Client: The target is the bacterial flagellar hook-associated protein FlgK: MISSVNSTVSALQAYKTQMAVTSNNVANVNTEGFKKSKASLKEGNNGEVQVDVNRVNTPGHRYQELEDDKLVTKETSNVDLAEEFPQMMTTQHAYEANMKVLQAHDQILGTTLDILG

The starting antibody Fv, numbered sequentially along each chain, is: VH: DVQLVESGGGLVQPGGSRKLSCAASGFTFDNHPMHWVRQAPEMGLEWVAYISILGLWKYYGDTVKGRFTISRDNPKNTLFLQMTSLRSEDTAMYYCARERSFVPGAPDGMDYWGQGTSVTVSS VL: NIMLTQSPSSLAVSAGERVTMSCKSTQSLYYSNYGRTYLAWYQQKPGQSPKLLIYWASTRASGVPDRFTGSGSGTDFTLTINSVQPEDLAVYYCHQQYYGFTFGGGTKLEIK

This is the structural model for those sequences.
Amino acid sequence: MISSVNSTVSALQAYKTQMAVTSNNVANVNTEGFKKSKASLKEGNNGEVQVDVNRVNTPGHRYQELEDDKLVTKETSNVDLAEEFPQMMTTQHAYEANMKVLQAHDQILGTTLDILG
Amino acid sequence: DVQLVESGGGLVQPGGSRKLSCAASGFTFDNHPMHWVRQAPEMGLEWVAYISILGLWKYYGDTVKGRFTISRDNPKNTLFLQMTSLRSEDTAMYYCARERSFVPGAPDGMDYWGQGTSVTVSS
Amino acid sequence: NIMLTQSPSSLAVSAGERVTMSCKSTQSLYYSNYGRTYLAWYQQKPGQSPKLLIYWASTRASGVPDRFTGSGSGTDFTLTINSVQPEDLAVYYCHQQYYGFTFGGGTKLEIK
């Protein structure tokens, strides 16, 4: 019971971090030279969910532009919206699934307390 | 048996407001994301809005964004569409539709649709 | 936004004939993390609500006859009806759920 609740809470926190990373990537899809980040989830020693956030250094596309009558080389963001949006939907579904588990645990605890009262 | 029953349609003047309801039965309502989809007379289908299983995420089609609000009351198995600033272009049959599941690898289509409720926007 | 273009806009065939119709997307609908292609096909008979036929490009929905086959990947998709029946008179819509939720314009199937 308590171990399952702790695992659910840590999963919720991990999914919030994933959503924040995805949102930051999307917000910077047009930012010159931006390198996206990836939030990876793994199981810790006590069944908690741990989050690793790592920058992905894959280059964007290079192009040349005139600035002050000189050619300068610029680089696009490496964000691919086609990859970010399905990840965001998946993370949203997982977040709500864990919220339902937490709500069910809260109802069980409330019932137990009423019995003891 | 899965049932979705829309209500709340009718005639409304331009600039007016209308709230549509969709009553769900025969399934666990809060295990399914829900959609509103509309169809103008003699036209194709246009997706209107999406709501996640707990209502934490909502998405709208570009033509209704800012004017329509989707919501759900999970204890009452009811989906809503609040429409405001209605225009003649909003005249359509409005369907509610159930997304098949919310598991990893979804979405997997809208597998049950209601019969629709008609909204007519005219002076 | 992902746009879906269906062709032809309408066609007429005799019962028993094989029919194909096309749906083209402005970008790939394939998501490698789940190996899924987020394209669905719907049938709408006159005066009725739409009915799901195919999801994930090629998976038949429950209760859909074997004559309906979805195929394609990436950006190019086909719905095939191997032996058209009179009750298949309908408008057929493709729909994507990869980024947003977009319908194609529809293909109207008539039976001669």

Consultant: All the structures and binding outcomes we discuss are computed predictions, not measurements.

Client: What happens with VH tyrosine 50 to threonine and VL tyrosine 99 to threonine?

Consultant: The pair is predicted to be severely damaging. In the starting design, our template, VH Tyr50 hydrogen-bonds to target His93 and VL Tyr99 rests against target Phe85. The mutant has no reliable binding pose. Threonine may be too short to replace these rings, but the two effects cannot be separated.

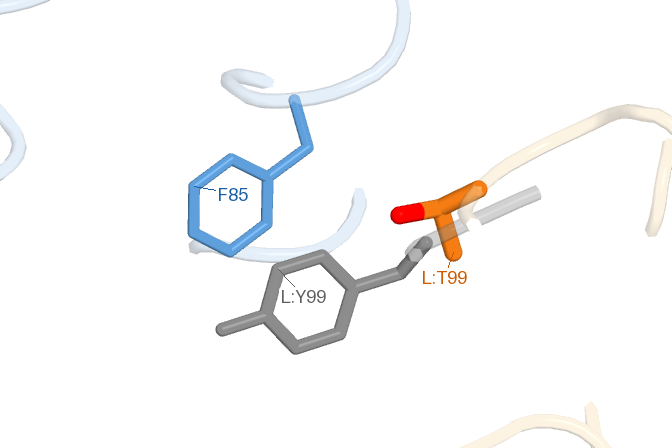
VL tyrosine 99 to threonine beside target Phe85, with the old side chain gray, the new one orange and the target blue. The close-ups each come from a single predicted structure, whose polar contacts are dashed; the text follows the consensus of the predictions, so the two can differ.

Client: And VH isoleucine 53 to leucine with VH tryptophan 57 to arginine?

Consultant: That ranks far lower. In the template, VH Ile53 touches target Glu96 and Lys100, while VH Trp57 lies across target Met19, Gln92, Tyr95 and Glu96. The mutant cannot be placed confidently. A flexible, charged arginine is plausibly a poor substitute for that broad ring, though the leucine may also contribute.

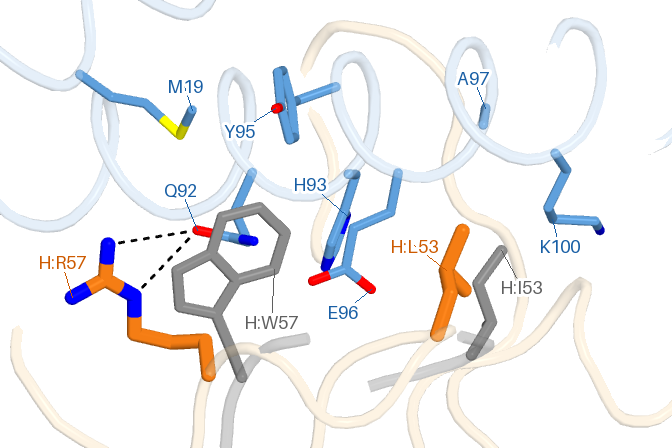
VH tryptophan 57 to arginine and isoleucine 53 to leucine, with target Met19, Gln92, Tyr95, Glu96 and Lys100.

Client: How about VH leucine 54 to isoleucine with VL tyrosine 31 to threonine?

Consultant: The predicted effect is negative. VH Ile54 keeps leucine's backbone hydrogen bond to target Glu96 and its packing against Glu96 and Lys100, and adds target Met99. VH Phe102 also gains target His93. VL Thr31 still touches target Pro86 but loses tyrosine's hydrogen bonding to Gln87. The added packing apparently does not offset the pair's cost.

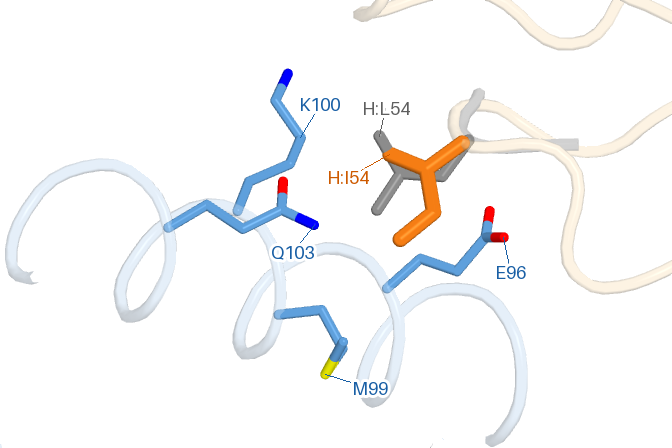
VH leucine 54 to isoleucine, with target Glu96, Met99, Lys100 and Gln103.

Client: What does VH tryptophan 57 to threonine do alone?

Consultant: The modelled interaction gets much weaker, and no dependable pose emerges. This trial isolates the tryptophan, suggesting that its wide contact from target Met19 to Glu96 is an anchor that a small side chain cannot supply.

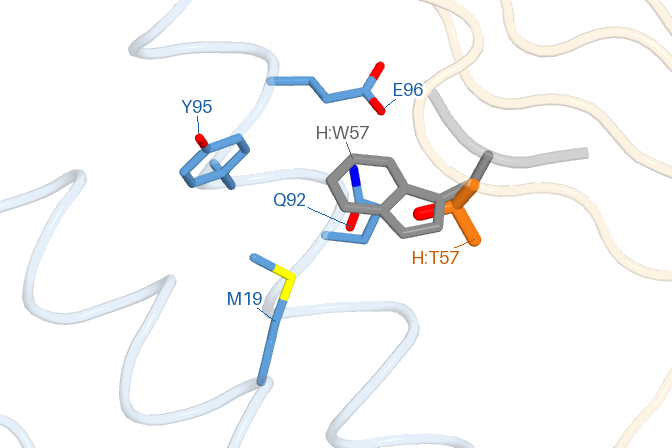
VH tryptophan 57 to threonine, with target Met19, Gln92, Tyr95 and Glu96.

Client: What about VH serine 52 to tyrosine with VL asparagine 33 to tyrosine?

Consultant: It scores below the template. VH Ser52 hydrogen-bonds to target Glu96, whereas the tyrosine leans against His93 and Glu96 without that bond. VL Asn33 only grazes target Gln87, and its replacement meets Thr90. VH Leu54 gains target Met99, and VH Trp57 gains a backbone hydrogen bond to target Glu96 but loses Tyr95. A bulky ring may disturb the loop's fit around the glutamate.

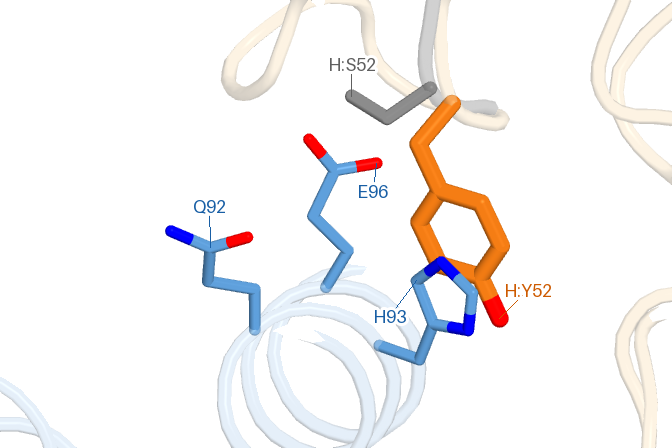
VH serine 52 to tyrosine, with target Gln92, His93 and Glu96.

Client: And VL tyrosine 31 to methionine by itself?

Consultant: It is predicted to be damaging. The tyrosine sits against target Pro86 and hydrogen-bonds to the backbone and side chain of Gln87. Methionine has neither ring nor hydroxyl, which may matter in this template, but the mutant's pose is too uncertain to show what replaces those contacts.

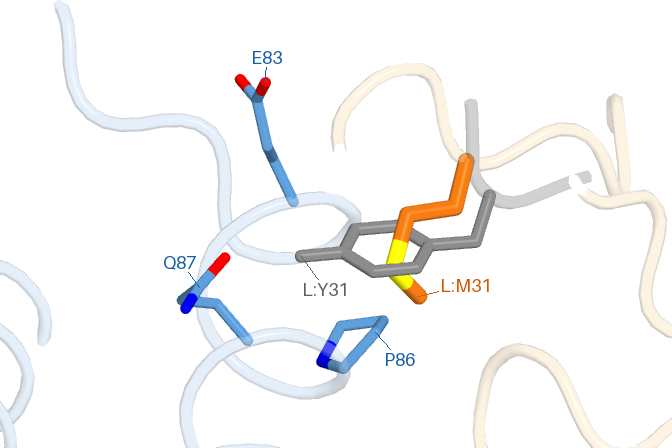
VL tyrosine 31 to methionine, with target Glu83, Pro86 and Gln87.

Client: What comes of VH leucine 54 to valine with VL tyrosine 31 to leucine?

Consultant: The pair ranks much lower, with no trustworthy pose. Valine shortens the side chain lying against target Glu96 and Lys100, and leucine cannot hydrogen-bond to target Gln87 as the tyrosine does. Either mutation could be responsible.

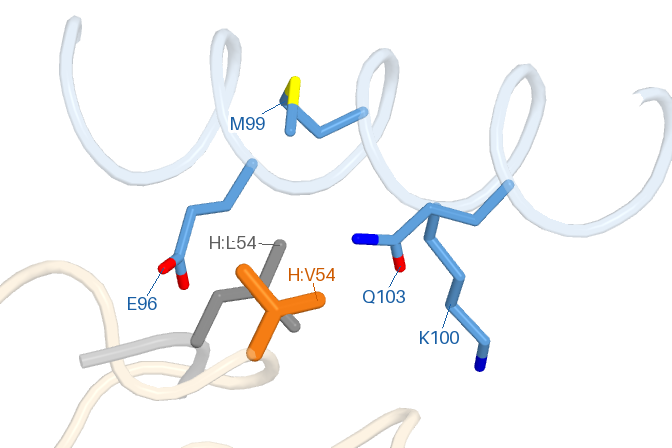
VH leucine 54 to valine, with target Glu96, Met99, Lys100 and Gln103.

Client: How does VH isoleucine 53 to tyrosine fare?

Consultant: Its predicted effect is strongly negative. Besides touching target Glu96 and Lys100, VH Ile53 hydrogen-bonds to Glu96 through its backbone. The mutant's placement is unresolved, but I infer that a large ring fits poorly where the loop approaches the helix so closely.

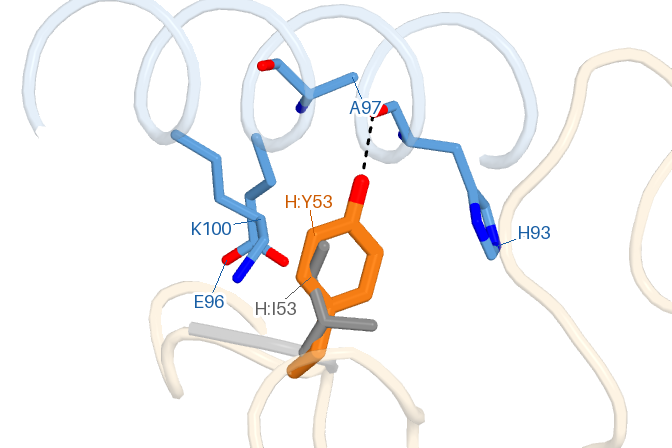
VH isoleucine 53 to tyrosine, with target His93, Glu96, Ala97 and Lys100.

Client: And VH leucine 54 to tyrosine with VL tyrosine 31 to arginine?

Consultant: That scores far below the template, which is still the starting design. No convincing pose is available. Tyrosine might crowd the leucine's place beside target Glu96 and Lys100, or arginine might sit badly against the nonpolar ring of target Pro86.

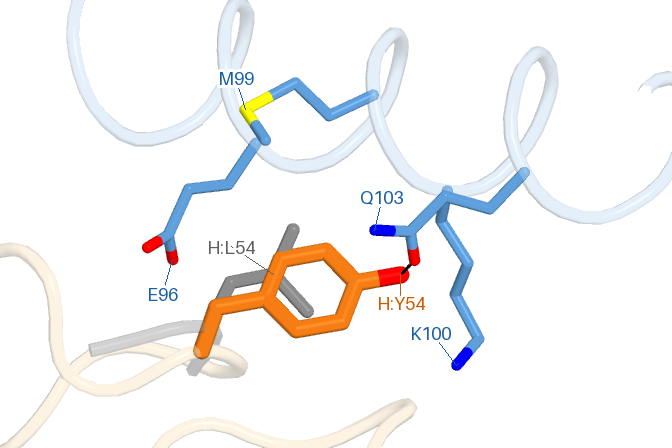
VH leucine 54 to tyrosine, with target Glu96, Met99, Lys100 and Gln103.

Client: What about VL glutamine 97 to leucine with VL tyrosine 98 to threonine?

Consultant: This pair is predicted to be advantageous, and both mutations enter the template. VL position 97 has no stable target contact before or after. VL Tyr98 touches target Ala82 and Pro86 and hydrogen-bonds to the Ala82 backbone. Threonine keeps only Pro86, which VL Tyr38 now also reaches. The smaller residue may let VL settle differently against the helix, or the leucine may act indirectly.

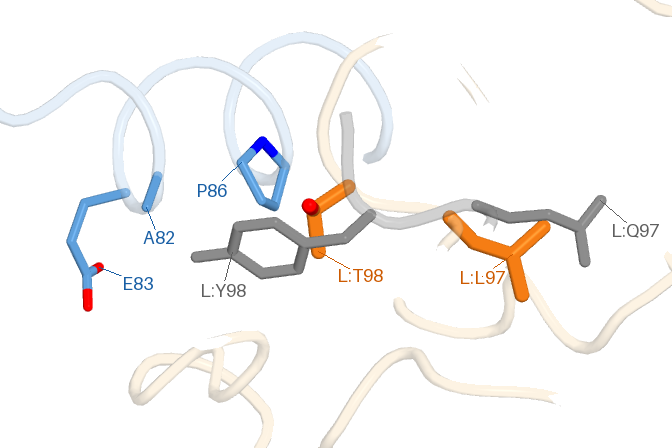
VL tyrosine 98 to threonine and glutamine 97 to leucine, with target Ala82, Glu83 and Pro86.

Client: What follows from VH tyrosine 59 to leucine with VL tyrosine 31 to phenylalanine?

Consultant: The modelled interaction gets weaker. VH Tyr59 touches target Met89 and hydrogen-bonds to Gln92, while leucine makes no lasting contact. VL Phe31 preserves this template's packing against target Glu83, Pro86 and Gln87, but not the hydrogen bond to Gln87. Nearby, VH Leu56 loses target Tyr95 and its backbone bond to Glu96, and VH Trp57 trades target Met19 for Met88. The missing hydroxyls and altered loop contacts could each contribute.

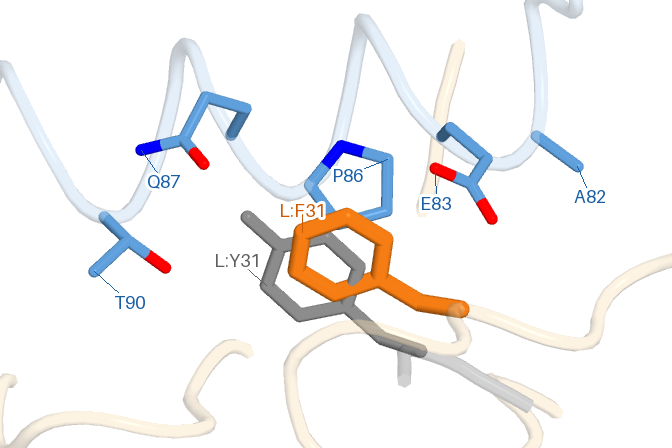
VL tyrosine 31 to phenylalanine, with target Glu83, Pro86 and Gln87.

Client: And VH asparagine 31 to aspartate with VH phenylalanine 102 to glutamate?

Consultant: The pair is predicted to be tolerated, ranking about level, so the template stays. At VH position 31, a hydrogen bond to target Lys100 becomes a salt bridge. VH Glu102 gives up phenylalanine's contact with target Ala97 and finds no steady partner, while VH Ile53 gains target His93. Gains and losses may cancel, or all may be minor.

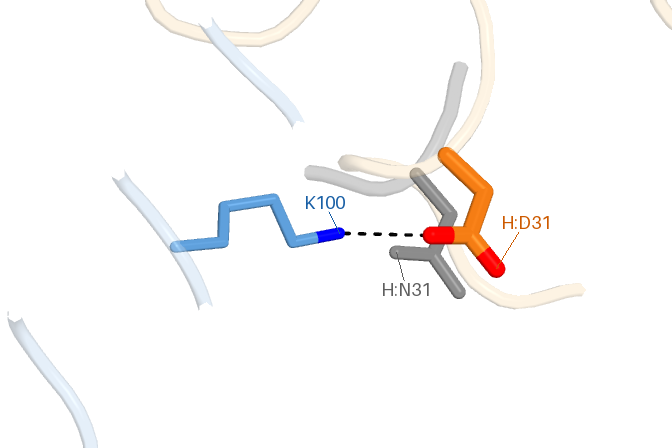
VH asparagine 31 to aspartate, with target Lys100.

Client: What does VL glycine 100 to tryptophan do?

Consultant: It ranks higher and becomes the template. The glycine has no persistent contact, whereas the tryptophan lies against target Phe85, and VL Phe101 now joins it there. This mutation stands alone and so earns the credit, probably by building an aromatic cluster that shields the target's ring from water.

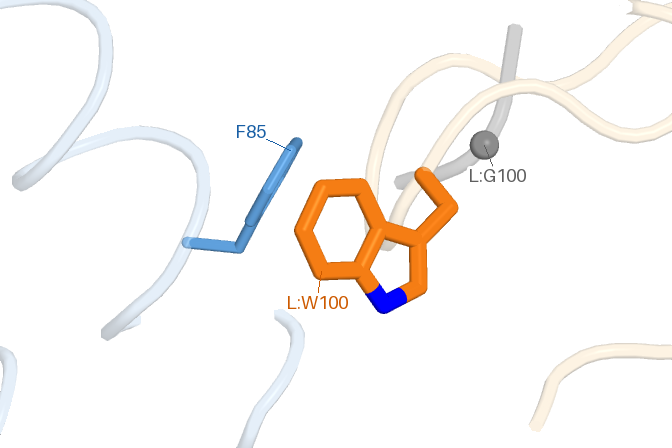
VL glycine 100 to tryptophan, with target Phe85.

Client: How about VH serine 101 to aspartate with VL tyrosine 31 to valine?

Consultant: The predicted effect is positive, and both are carried forward. Neither residue at VH position 101 holds a target contact. VL Val31 keeps the packing against target Glu83 and Pro86 but lets go of Gln87. VL Asn33 also loses a hydrogen bond to target Gln87, gaining a backbone bond to Glu83. Meanwhile, the VH Gly105 backbone bonds to target Thr90, and VH Ala106 meets target Pro86.

Hydrogen bonding to target Gln87 therefore seems dispensable when the loops find other partners. Why this trial differs from earlier replacements of VL Tyr31 is open: the cause could be valine's shape, the aspartate or the changed template.

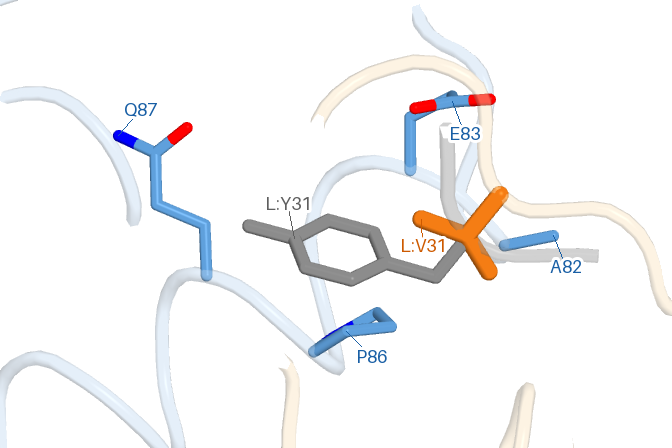
VL tyrosine 31 to valine, with target Ala82, Glu83, Pro86 and Gln87.

Client: And VH glycine 55 to glutamate?

Consultant: It scores about level with the template and is not kept. Both residues hydrogen-bond to target Glu96 through the backbone, which may explain why adding a side chain matters little.

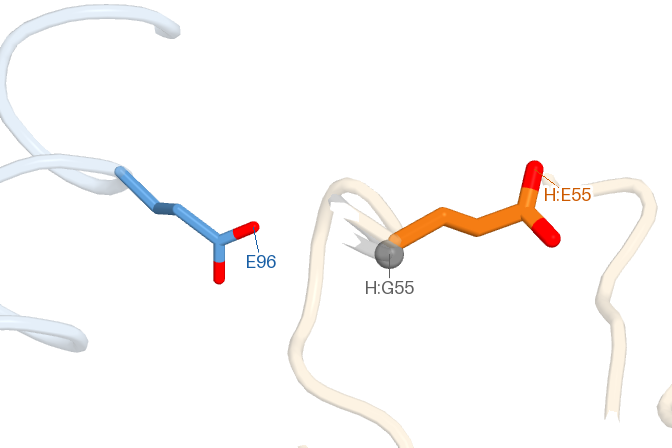
VH glycine 55 to glutamate, with target Glu96.

Client: What about VH isoleucine 53 to proline with VL tyrosine 99 to asparagine?

Consultant: The modelled interaction gets far weaker. In this template, VH Ile53 fits against target His93 and Glu96, and VL Tyr99 against target Leu81 and Phe85. Their replacements only brush those residues. Proline has no backbone amide hydrogen to donate, and isoleucine's bond to target Glu96 disappears. So do the backbone bonds from VH Gly55 to target Glu96 and from VH Gly105 to target Thr90. Both mutations plausibly hurt, in unknown shares.

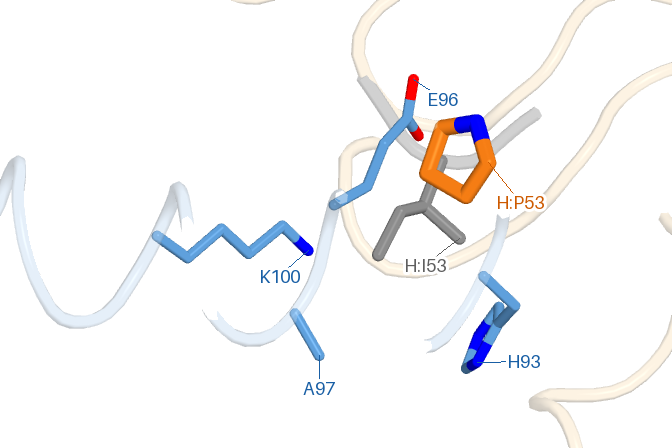
VH isoleucine 53 to proline, with target His93, Glu96, Ala97 and Lys100.

Client: How does VL tyrosine 34 to histidine compare?

Consultant: The predicted effect is neutral, and the template keeps its tyrosine. VL Tyr34 touches target Pro86 and Gln87 and hydrogen-bonds to Thr90. Histidine touches target Pro86 and Thr90 and bonds to Gln87 instead. VH Gly105 loses its bond to target Thr90 and VH Ala106 its contact with Pro86, yet either polar ring appears to serve.

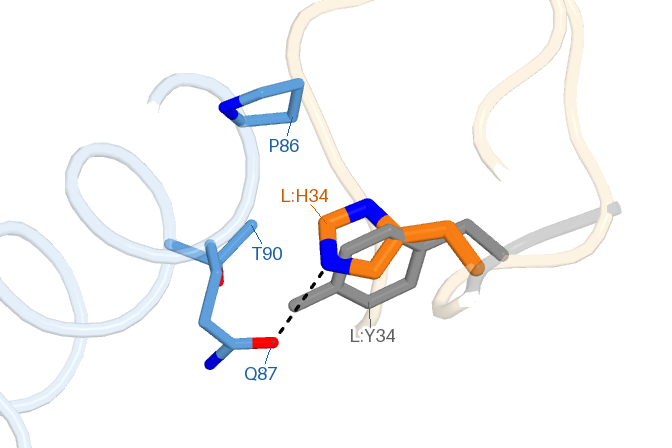
VL tyrosine 34 to histidine, with target Pro86, Gln87 and Thr90.

Client: Which design is best overall?

Consultant: The one combining VH serine 101 to aspartate with VL tyrosine 31 to valine, glutamine 97 to leucine, tyrosine 98 to threonine and glycine 100 to tryptophan. It ranks far higher than the start, and its interface is confidently predicted.

Its sequence is: VH: DVQLVESGGGLVQPGGSRKLSCAASGFTFDNHPMHWVRQAPEMGLEWVAYISILGLWKYYGDTVKGRFTISRDNPKNTLFLQMTSLRSEDTAMYYCARERDFVPGAPDGMDYWGQGTSVTVSS VL: NIMLTQSPSSLAVSAGERVTMSCKSTQSLYVSNYGRTYLAWYQQKPGQSPKLLIYWASTRASGVPDRFTGSGSGTDFTLTINSVQPEDLAVYYCHQLTYWFTFGGGTKLEIK

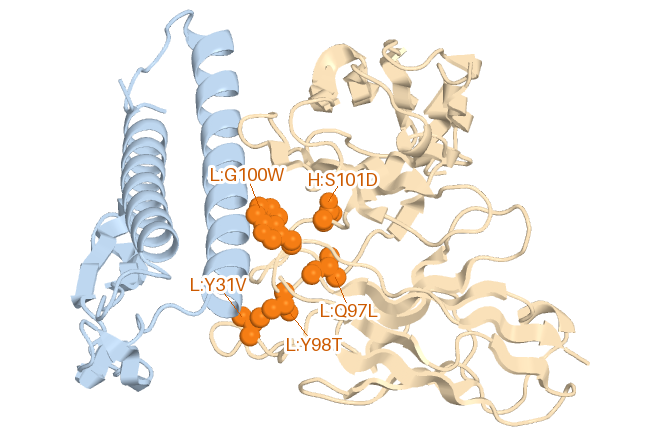
The whole final complex, with the target pale blue, the binder pale orange and side chains that differ from the start as orange spheres.

Client: So what does this target want from a binder?

Consultant: The predictions favor a close fit along the target's helical surface from Leu81 to Lys100. Target Glu96 takes hydrogen bonds from the small VH Ser52 and the backbone of VH positions 53 to 56, with aliphatic VH Ile53 and Leu54 alongside. VH Trp57 provides a broad aromatic face, VH Tyr59 bonds to target Gln92, and acidic VH Asp30 and polar Asn31 meet target Lys100. Of these, VH Ile53 and Trp57 have the clearest support from single mutations.

In VL, the predictions favor aromatic Tyr99, Trp100 and Phe101 around target Phe85, hydrogen bonds from Ser32 and Asn33 to target Glu83, and a polar ring at position 34. Compact VL Val31 and Thr98 suit the surface around target Ala82 and Pro86, though they are supported only together with VH Asp101 and VL Leu97, respectively.

The predictions argue against shrinking VH Trp57, placing tyrosine at VH position 53 or, in the starting context, methionine at VL position 31. Less certainly, since the evidence is paired, they disfavor proline at VH position 53, bulky rings at VH positions 52 and 54, and removing the tyrosines at VH positions 50 and 59 or VL position 99.